Substitutions in a minibinder against a Streptomyces anti-sigma factor antagonist

A loop phenylalanine marks the binding site on this Streptomyces anti-sigma factor antagonist, with acidic residues and partly hydrophobic helices nearby. The binder is a 76-residue protein with three helices. All structures and binding effects here are computed, and none is measured.

Target sequence: MGTTADLSQGYRVIRATGELDILTTPLLAGKLAEAQRGNRIPYLVADLTDVTFMDCTALGPLCTTRARCLDRTGWLRLVYSGRAVGLLLRAVDLTGAFPRYATVDAARQGVASAGCH

Starting binder: PNQPPSWAAAGMTDEEKRRLIALSRRRRQFLLDEIAELRRRYGGRRPPEVEAEIRELQRFARKVQERIDILERALN

The two are predicted to dock like this:
């Protein structure tokens, strides 16, 4: 699983690939924590486009990071297109907290995908 | 509160394991309900893409059950 932060436009991108489970979630959690470090308002995009399976262990770090970003008037937005992430979020009623963004550009602009319901 | 989150089953508290099991059971039931809904909606004659979706949902449900089994064994 790989992650990358992009700081060029006042937001950061953390990318994950493959399976997010009990073995790989700690790397994601660490990158999310590092990306919100500092005094700047945290605007974070988690790019999960290439995540092929996500189990419930990944929800903790995502929810914790979202709450911390919101406390500092920022946001955490998720990019996903596959069914692995979307079906999990629906099953646990988190699609309101993590609406789907189709691309990183859509996420940084706040333009969520419509009509996927 | 000062401990890092446990992401390995062997490092998690029983409380954390039970919460994760509960969420995973909810997710598995959701996947099964989605499969049942697709079968009801399309009946016995389904487009190939719907059949592929059912197979993928079944695959996810099996993976989720494997995770539940691991966590349940770690409680004892």
């Amino acid at each position: 699983m790989g992650t990358t932060a992009d700081l060029s436009q006042g937001y950061r991108v953390i990318r994950a690939t493959g399976e997010l489970d009990i073995l790989t979630t700690p790397l994601l959690a660490g990158k999310l924590a590092e990306a919100q470090r500092g005094n700047r308002i945290p605007y974070l995009v988690a790019d999960l486009t290439d995540v092929t399976f996500m189990d419930c262990t990944a929800l903790g770090p995502l929810c914790t990071t979202r709450a911390r970003c919101l406390d500092r008037t920022g946001w955490l937005r998720l990019v996903y297109s596959g069914r692995a992430v979307g079906l999990l979020l629906r099953a646990v009623d988190l699609t309101g907290a993590f609406p789907r963004y189709a691309t990183v550009d859509a996420a940084r602009q706040g333009v969520a995908s419509a009509g996927c319901h | 509160p000062n401990q890092p989150p446990s992401w390995a089953a062997a490092g998690m508290t029983d409380e954390e394991k039970r919460r994760l099991i509960a969420l995973s059971r909810r997710r598995r039931q959701f996947l099964l309900d989605e499969i049942a809904e697709l079968r009801r909606r399309y009946g016995g004659r389904r487009p190939p893409e719907v059949e592929a979706e059912i197979r993928e949902l079944q695959r996810f449900a099996r993976k989720v059950q494997e995770r539940i089994d691991i966590l349940e064994r770690a409680l004892n």

Each mutant is compared with the reference, meaning the best design so far, initially the starting binder. Substitutions are always in the binder.

Mutant 1. The leucine 31 to valine variant should bind the target less tightly than the reference. Leu31, in helix 2, only grazes target Leu87, yet valine leaves no reliable binding pose. The shorter, β-branched side chain may support the helix less well. Leucine stays.

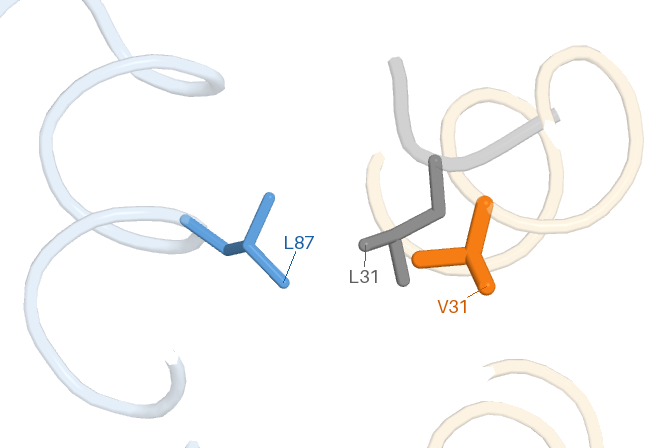
Leucine 31 to valine near target Leu87, with the old side chain gray, the new one orange and target residues blue. Only one of the repeated predictions is pictured each time, with dashes for its possible hydrogen bonds; the text follows the consensus of the predictions, so the two can differ.

Mutant 2. Methionine 12 to valine is evaluated, and the predicted effect on binding is neutral. This loop methionine brushes target Ile22, while valine finds no lasting partner. Binder Leu20 also loses its packing against target Cys56. Both contacts seem dispensable, and the reference is unchanged.

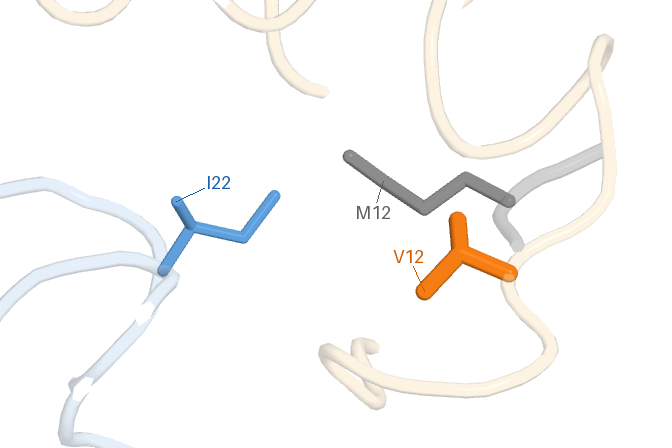
Methionine 12 to valine near target Ile22.

Mutant 3. Predicted binding by the serine 6 to alanine variant resembles that of the reference. Neither side chain engages the target consistently from this spot in helix 1. Binder Trp7 picks up packing on target Ile22, without evident benefit, so serine stays.

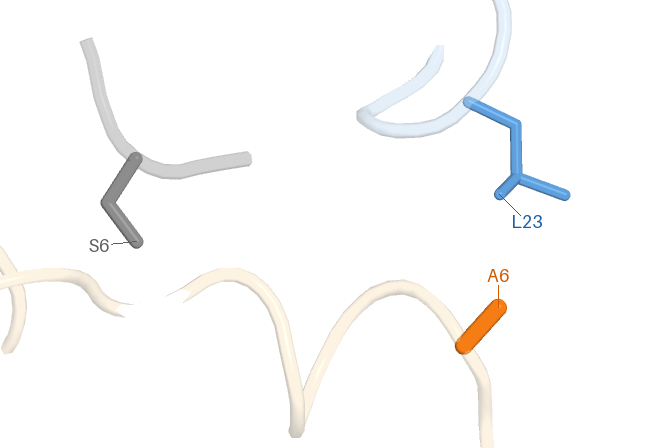
Serine 6 to alanine near target Leu23, with the old binder laid onto the new pose.

Mutant 4. With valine 64 changed to methionine, modelled affinity goes down. Val64, in helix 3, rests against target Phe53, and the mutant cannot be placed with confidence. Methionine is also hydrophobic, but may be too long for the space beside the ring. Valine is kept.

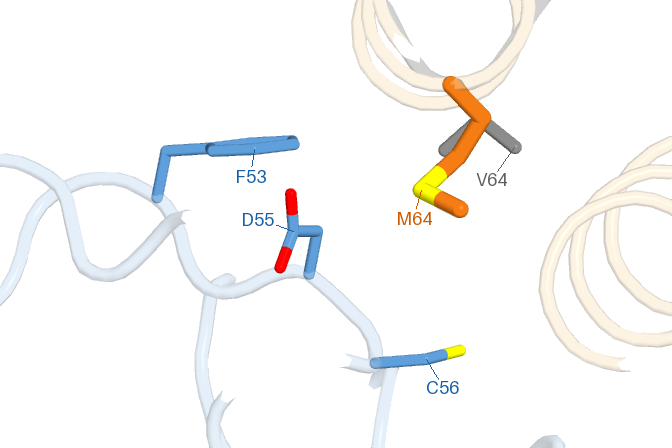
Valine 64 to methionine beside target Phe53, Asp55 and Cys56.

Mutant 5. Phenylalanine 60 to leucine looks binding-neutral in the model. The ring, on helix 3, covers target Phe53, Ala84 and Leu87; leucine reaches only Ala84. Binder Arg26 loses its salt bridge to target Asp93, and binder Arg27 leaves target Ala91. A new hydrogen bond from binder Arg59 to the target's Thr52 backbone may compensate. Phenylalanine stays.

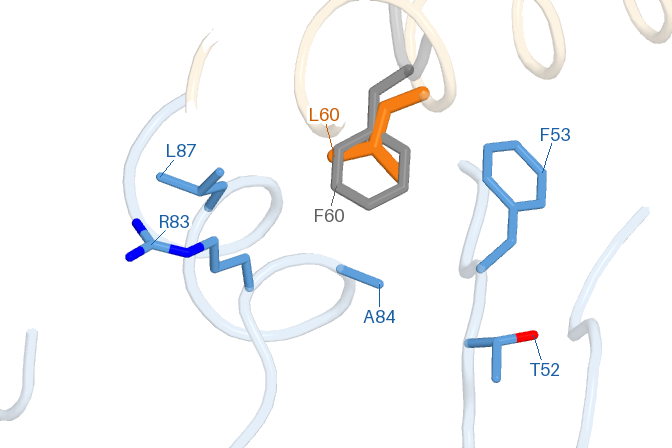
Phenylalanine 60 to leucine among target Phe53, Ala84 and Leu87.

Mutant 6. With serine 24 changed to isoleucine, the binder is predicted to underperform the reference by a wide margin. Ser24, in helix 2, makes only glancing contact with target Cys56, and isoleucine yields no trustworthy pose. A light contact need not mean spare room, and the branched side chain probably crowds the interface. Serine is retained.

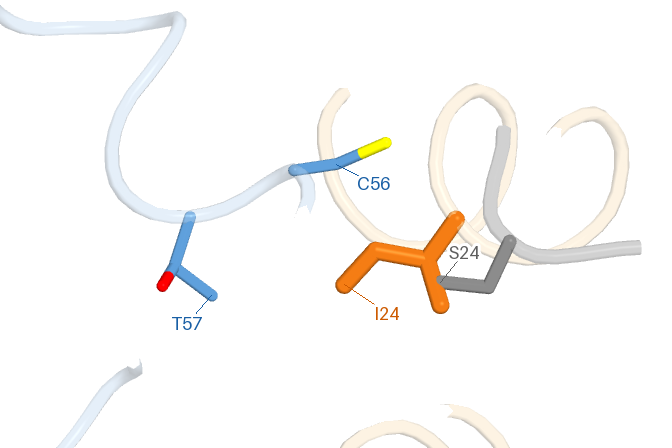
Serine 24 to isoleucine facing target Cys56 and Thr57.

Mutant 7. The glutamate 53 to alanine variant should bind about as well as the reference. Glu53, in helix 3, forms a salt bridge with target Arg83, which alanine scarcely reaches. Binder Glu56 takes over the bridge, plausibly cushioning the loss, while binder Phe60 slips off target Leu87. The substitution is not adopted.

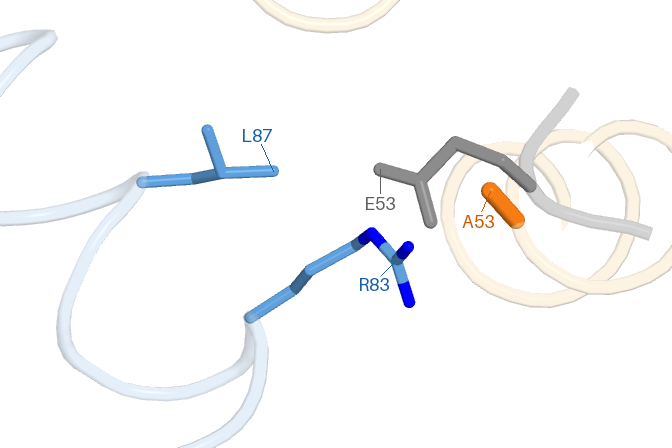
Glutamate 53 to alanine near target Arg83 and Leu87.

Mutant 8. For serine 24 to tyrosine, the computed verdict on binding is unfavorable. Serine's faint contact with target Cys56 again gives way to an uncertain pose. Both replacements suggest limited space, although the larger tyrosine costs less than isoleucine, so volume is not the whole explanation. Serine stays.

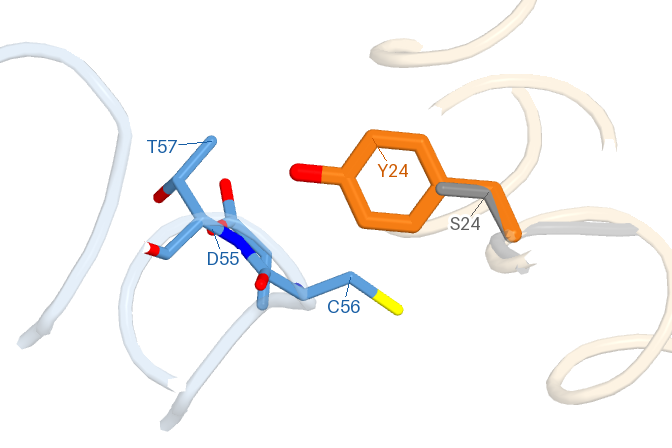
Serine 24 to tyrosine near target Asp55, Cys56 and Thr57, with the variant laid onto the earlier design's pose.

Mutant 9. Predicted binding by the arginine 27 to glutamine variant far surpasses that of the reference. From helix 2, arginine donates a hydrogen bond to the target's Met54 backbone and lies against target Leu88 and Ala91. Glutamine keeps the bond and the Leu88 contact, giving up Ala91. A shorter, neutral amide likely satisfies the backbone without the cost of burying a charge among hydrophobic residues. This mutant becomes the reference.

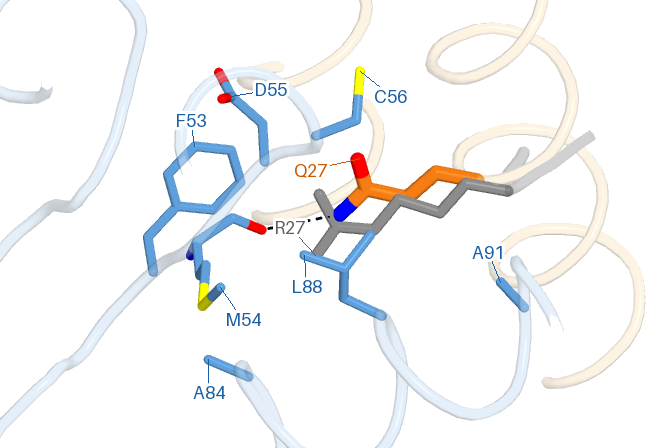
Arginine 27 to glutamine among target Met54, Leu88 and Ala91.

Mutant 10. With tryptophan 7 changed to phenylalanine, predicted affinity holds steady. In the current reference, this helix 1 tryptophan merely skims target Thr57, and phenylalanine has no persistent contact. Binder Ala8 settles against target Ile22. The larger ring seems to add little, but the reference stands.

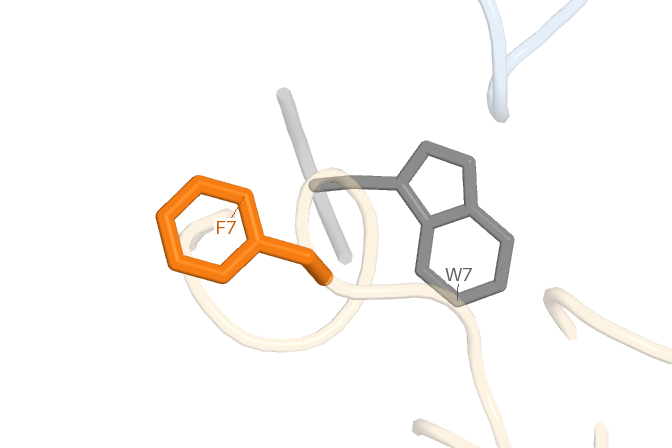
Tryptophan 7 to phenylalanine, with the old binder laid onto the new pose and no target residue close enough to draw.

Mutant 11. Proline 5 to leucine appears to help modelled binding greatly. Proline, in helix 1, has no stable partner, whereas leucine packs against target Leu23. Binder Ala8 gains contact with target Ile22, and binder Leu31 with target Ala84. Binder Arg26 trades its salt bridge with target Asp93 for packing on target Ala91. Covering the target's hydrophobic loop probably contributes, as may the wider reseating. This mutant is the new reference, carrying Gln27 and Leu5.

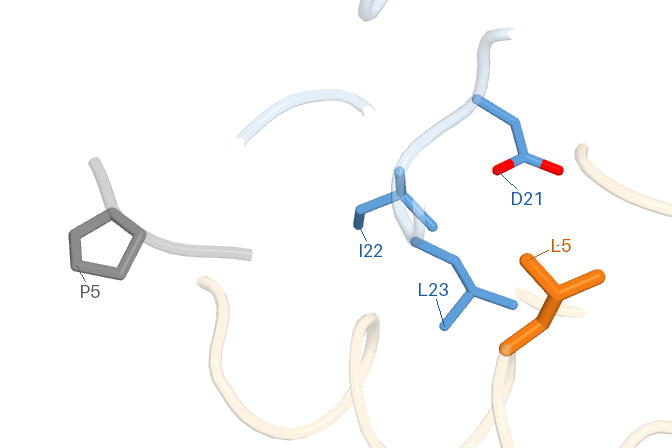
Proline 5 to leucine beside target Ile22 and Leu23, with the old binder laid onto the new pose.

Mutant 12. With leucine 71 changed to phenylalanine, the binder is expected to perform like the reference. Neither residue holds a contact with the target from this part of helix 3, so the ring has no apparent use. Binder Met12 loses its packing on target Ile22. Leucine stays.

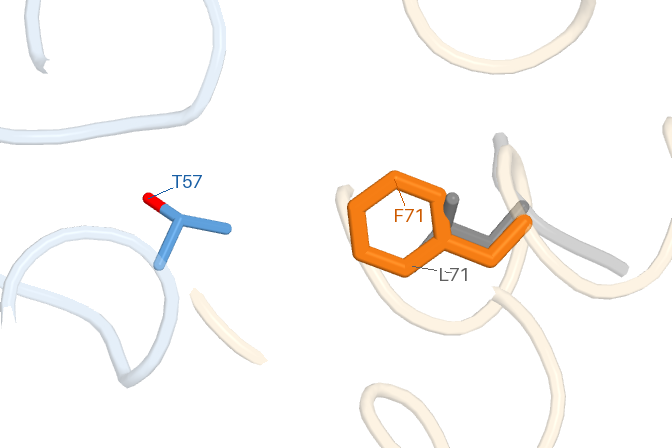
Leucine 71 to phenylalanine near target Thr57.

Mutant 13. The threonine 13 to serine variant should bind much as the reference does. This loop position stays clear of the target with either residue, and removing a methyl group alters little. Threonine is kept.

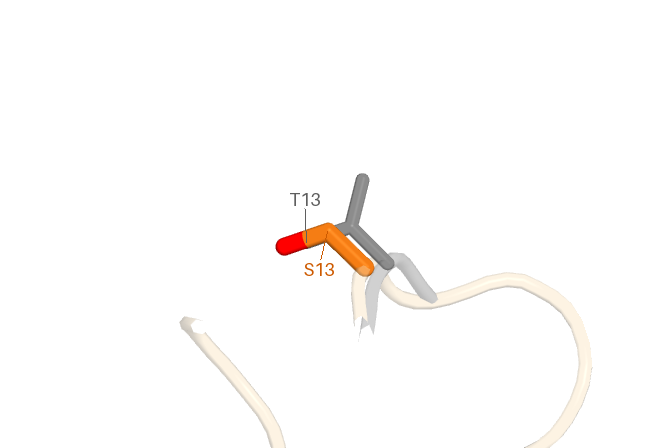
Threonine 13 to serine, with no target residue close enough to draw.

Mutant 14. Leucine 31 to lysine is evaluated, and the predicted effect on binding is strongly unfavorable. Leu31 now packs against target Ala84, and lysine gives no dependable pose. It would presumably push a charge against a nonpolar surface. Since valine also fell short, leucine's shape seems to matter along with its hydrophobicity, and it stays.

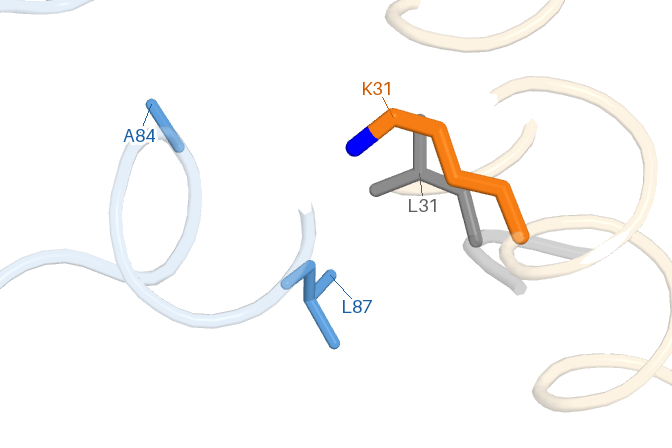
Leucine 31 to lysine facing target Ala84 and Leu87.

Mutant 15. Computed binding by the glutamine 3 to glutamate variant is comparable to that of the reference. Near the start of helix 1, neither residue maintains contact with the target, so the added charge apparently goes unnoticed. Glutamine remains.

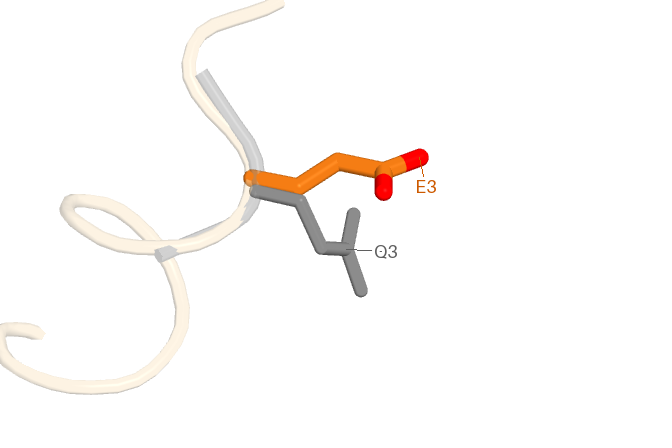
Glutamine 3 to glutamate, with no target residue close enough to draw.

Mutant 16. With arginine 67 changed to isoleucine, predicted affinity falls. Arg67, in helix 3, forms salt bridges with target Glu19, Asp21 and Asp55 and lies against target Phe53. Isoleucine packs only on target Ile22. Binder Arg26 and Arg59 gain salt bridges to target Asp93 and Glu19, respectively, but helix 2 loses packing on target Ala84, Leu87 and Ala91. These gains seemingly cannot replace a cation within the acidic cluster. Arginine stays.

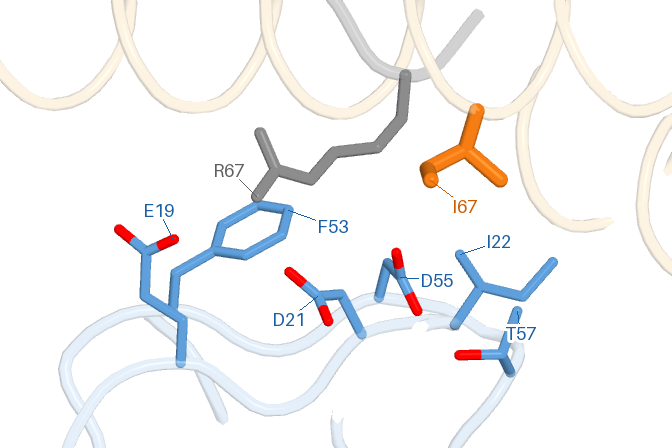
Arginine 67 to isoleucine among target Glu19, Asp21, Ile22, Phe53 and Asp55.

Mutant 17. Arginine 67 to lysine appears to hurt modelled binding severely. Lysine keeps the charge, but of arginine's partners it retains only target Asp21. Helix 2 loses packing on target Arg83, Ala84 and Ala91, while binder Leu5 and Phe60 gain target Ile22 and Leu87, respectively. Arginine's broad, flat guanidinium group probably spans the acids as an amine cannot. The contacts do not explain why lysine fares worse than isoleucine. The reference is unchanged.

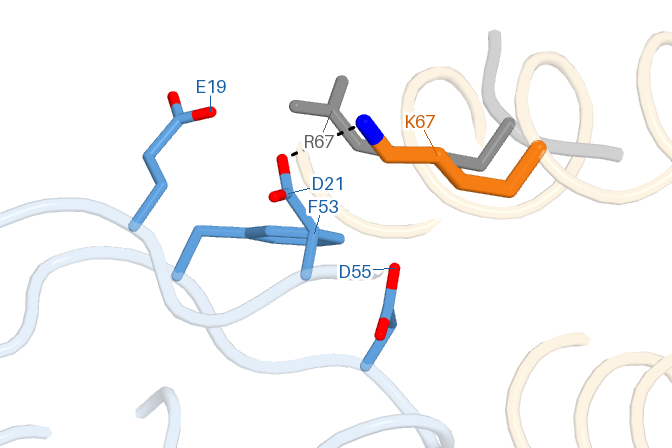
Arginine 67 to lysine among target Glu19, Asp21, Phe53 and Asp55.

Mutant 18. With leucine 38 changed to isoleucine, the binder is predicted to match the reference. This helix 2 position goes from brushing target Arg83 to packing against it. The closer contact brings no evident reward, and leucine stays.

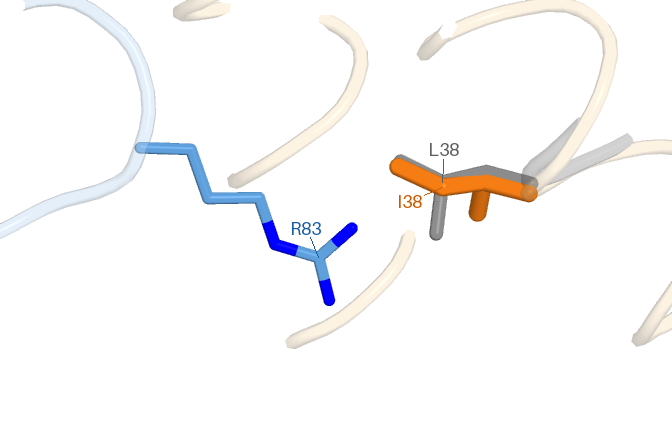
Leucine 38 to isoleucine beside target Arg83.

Mutant 19. The arginine 26 to isoleucine variant should bind as well as the reference. Arg26, in helix 2, packs on target Ala91 and hydrogen-bonds to its backbone. Isoleucine keeps only the packing, suggesting that nonpolar contact suffices here. The substitution is not carried forward.

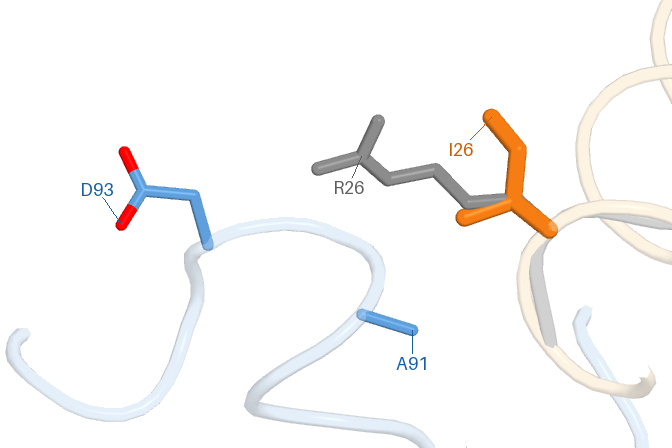
Arginine 26 to isoleucine near target Ala91 and Asp93.

The best design overall is mutant 11, which combines arginine 27 to glutamine with proline 5 to leucine. It is predicted to bind far better than the starting binder, and its interface is modelled with confidence.

Final binder: PNQPLSWAAAGMTDEEKRRLIALSRRQRQFLLDEIAELRRRYGGRRPPEVEAEIRELQRFARKVQERIDILERALN

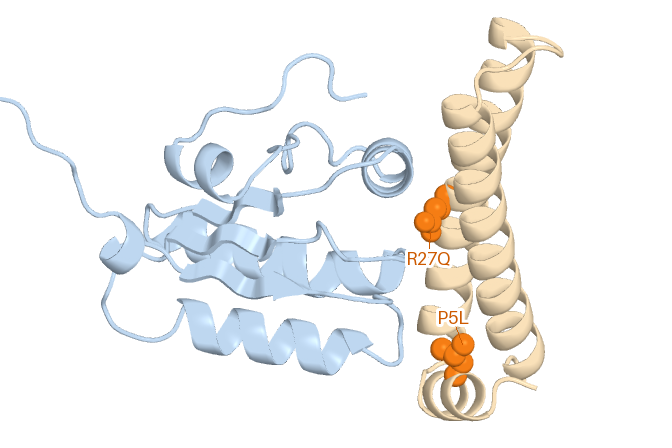
The final complex, with the target pale blue, the binder pale orange and side chains that differ from the start as orange spheres.

Against this target, the predictions favor an arginine at binder position 67, spanning target Glu19, Asp21 and Asp55, and a neutral glutamine at 27, bonded to the target's Met54 backbone. Around these polar anchors they favor fitted hydrophobic residues: leucine at 5 against target Leu23, leucine at 31 against target Ala84, and compact valine at 64 against target Phe53. Position 24, facing target Cys56, does best as a small serine. Binder positions 26, 38, 53 and 60 also meet the target but tolerate the replacements tried.

The predictions argue against bulk at 24, a longer side chain at 64, valine or lysine at 31, and giving up arginine at 67, even for another positive charge.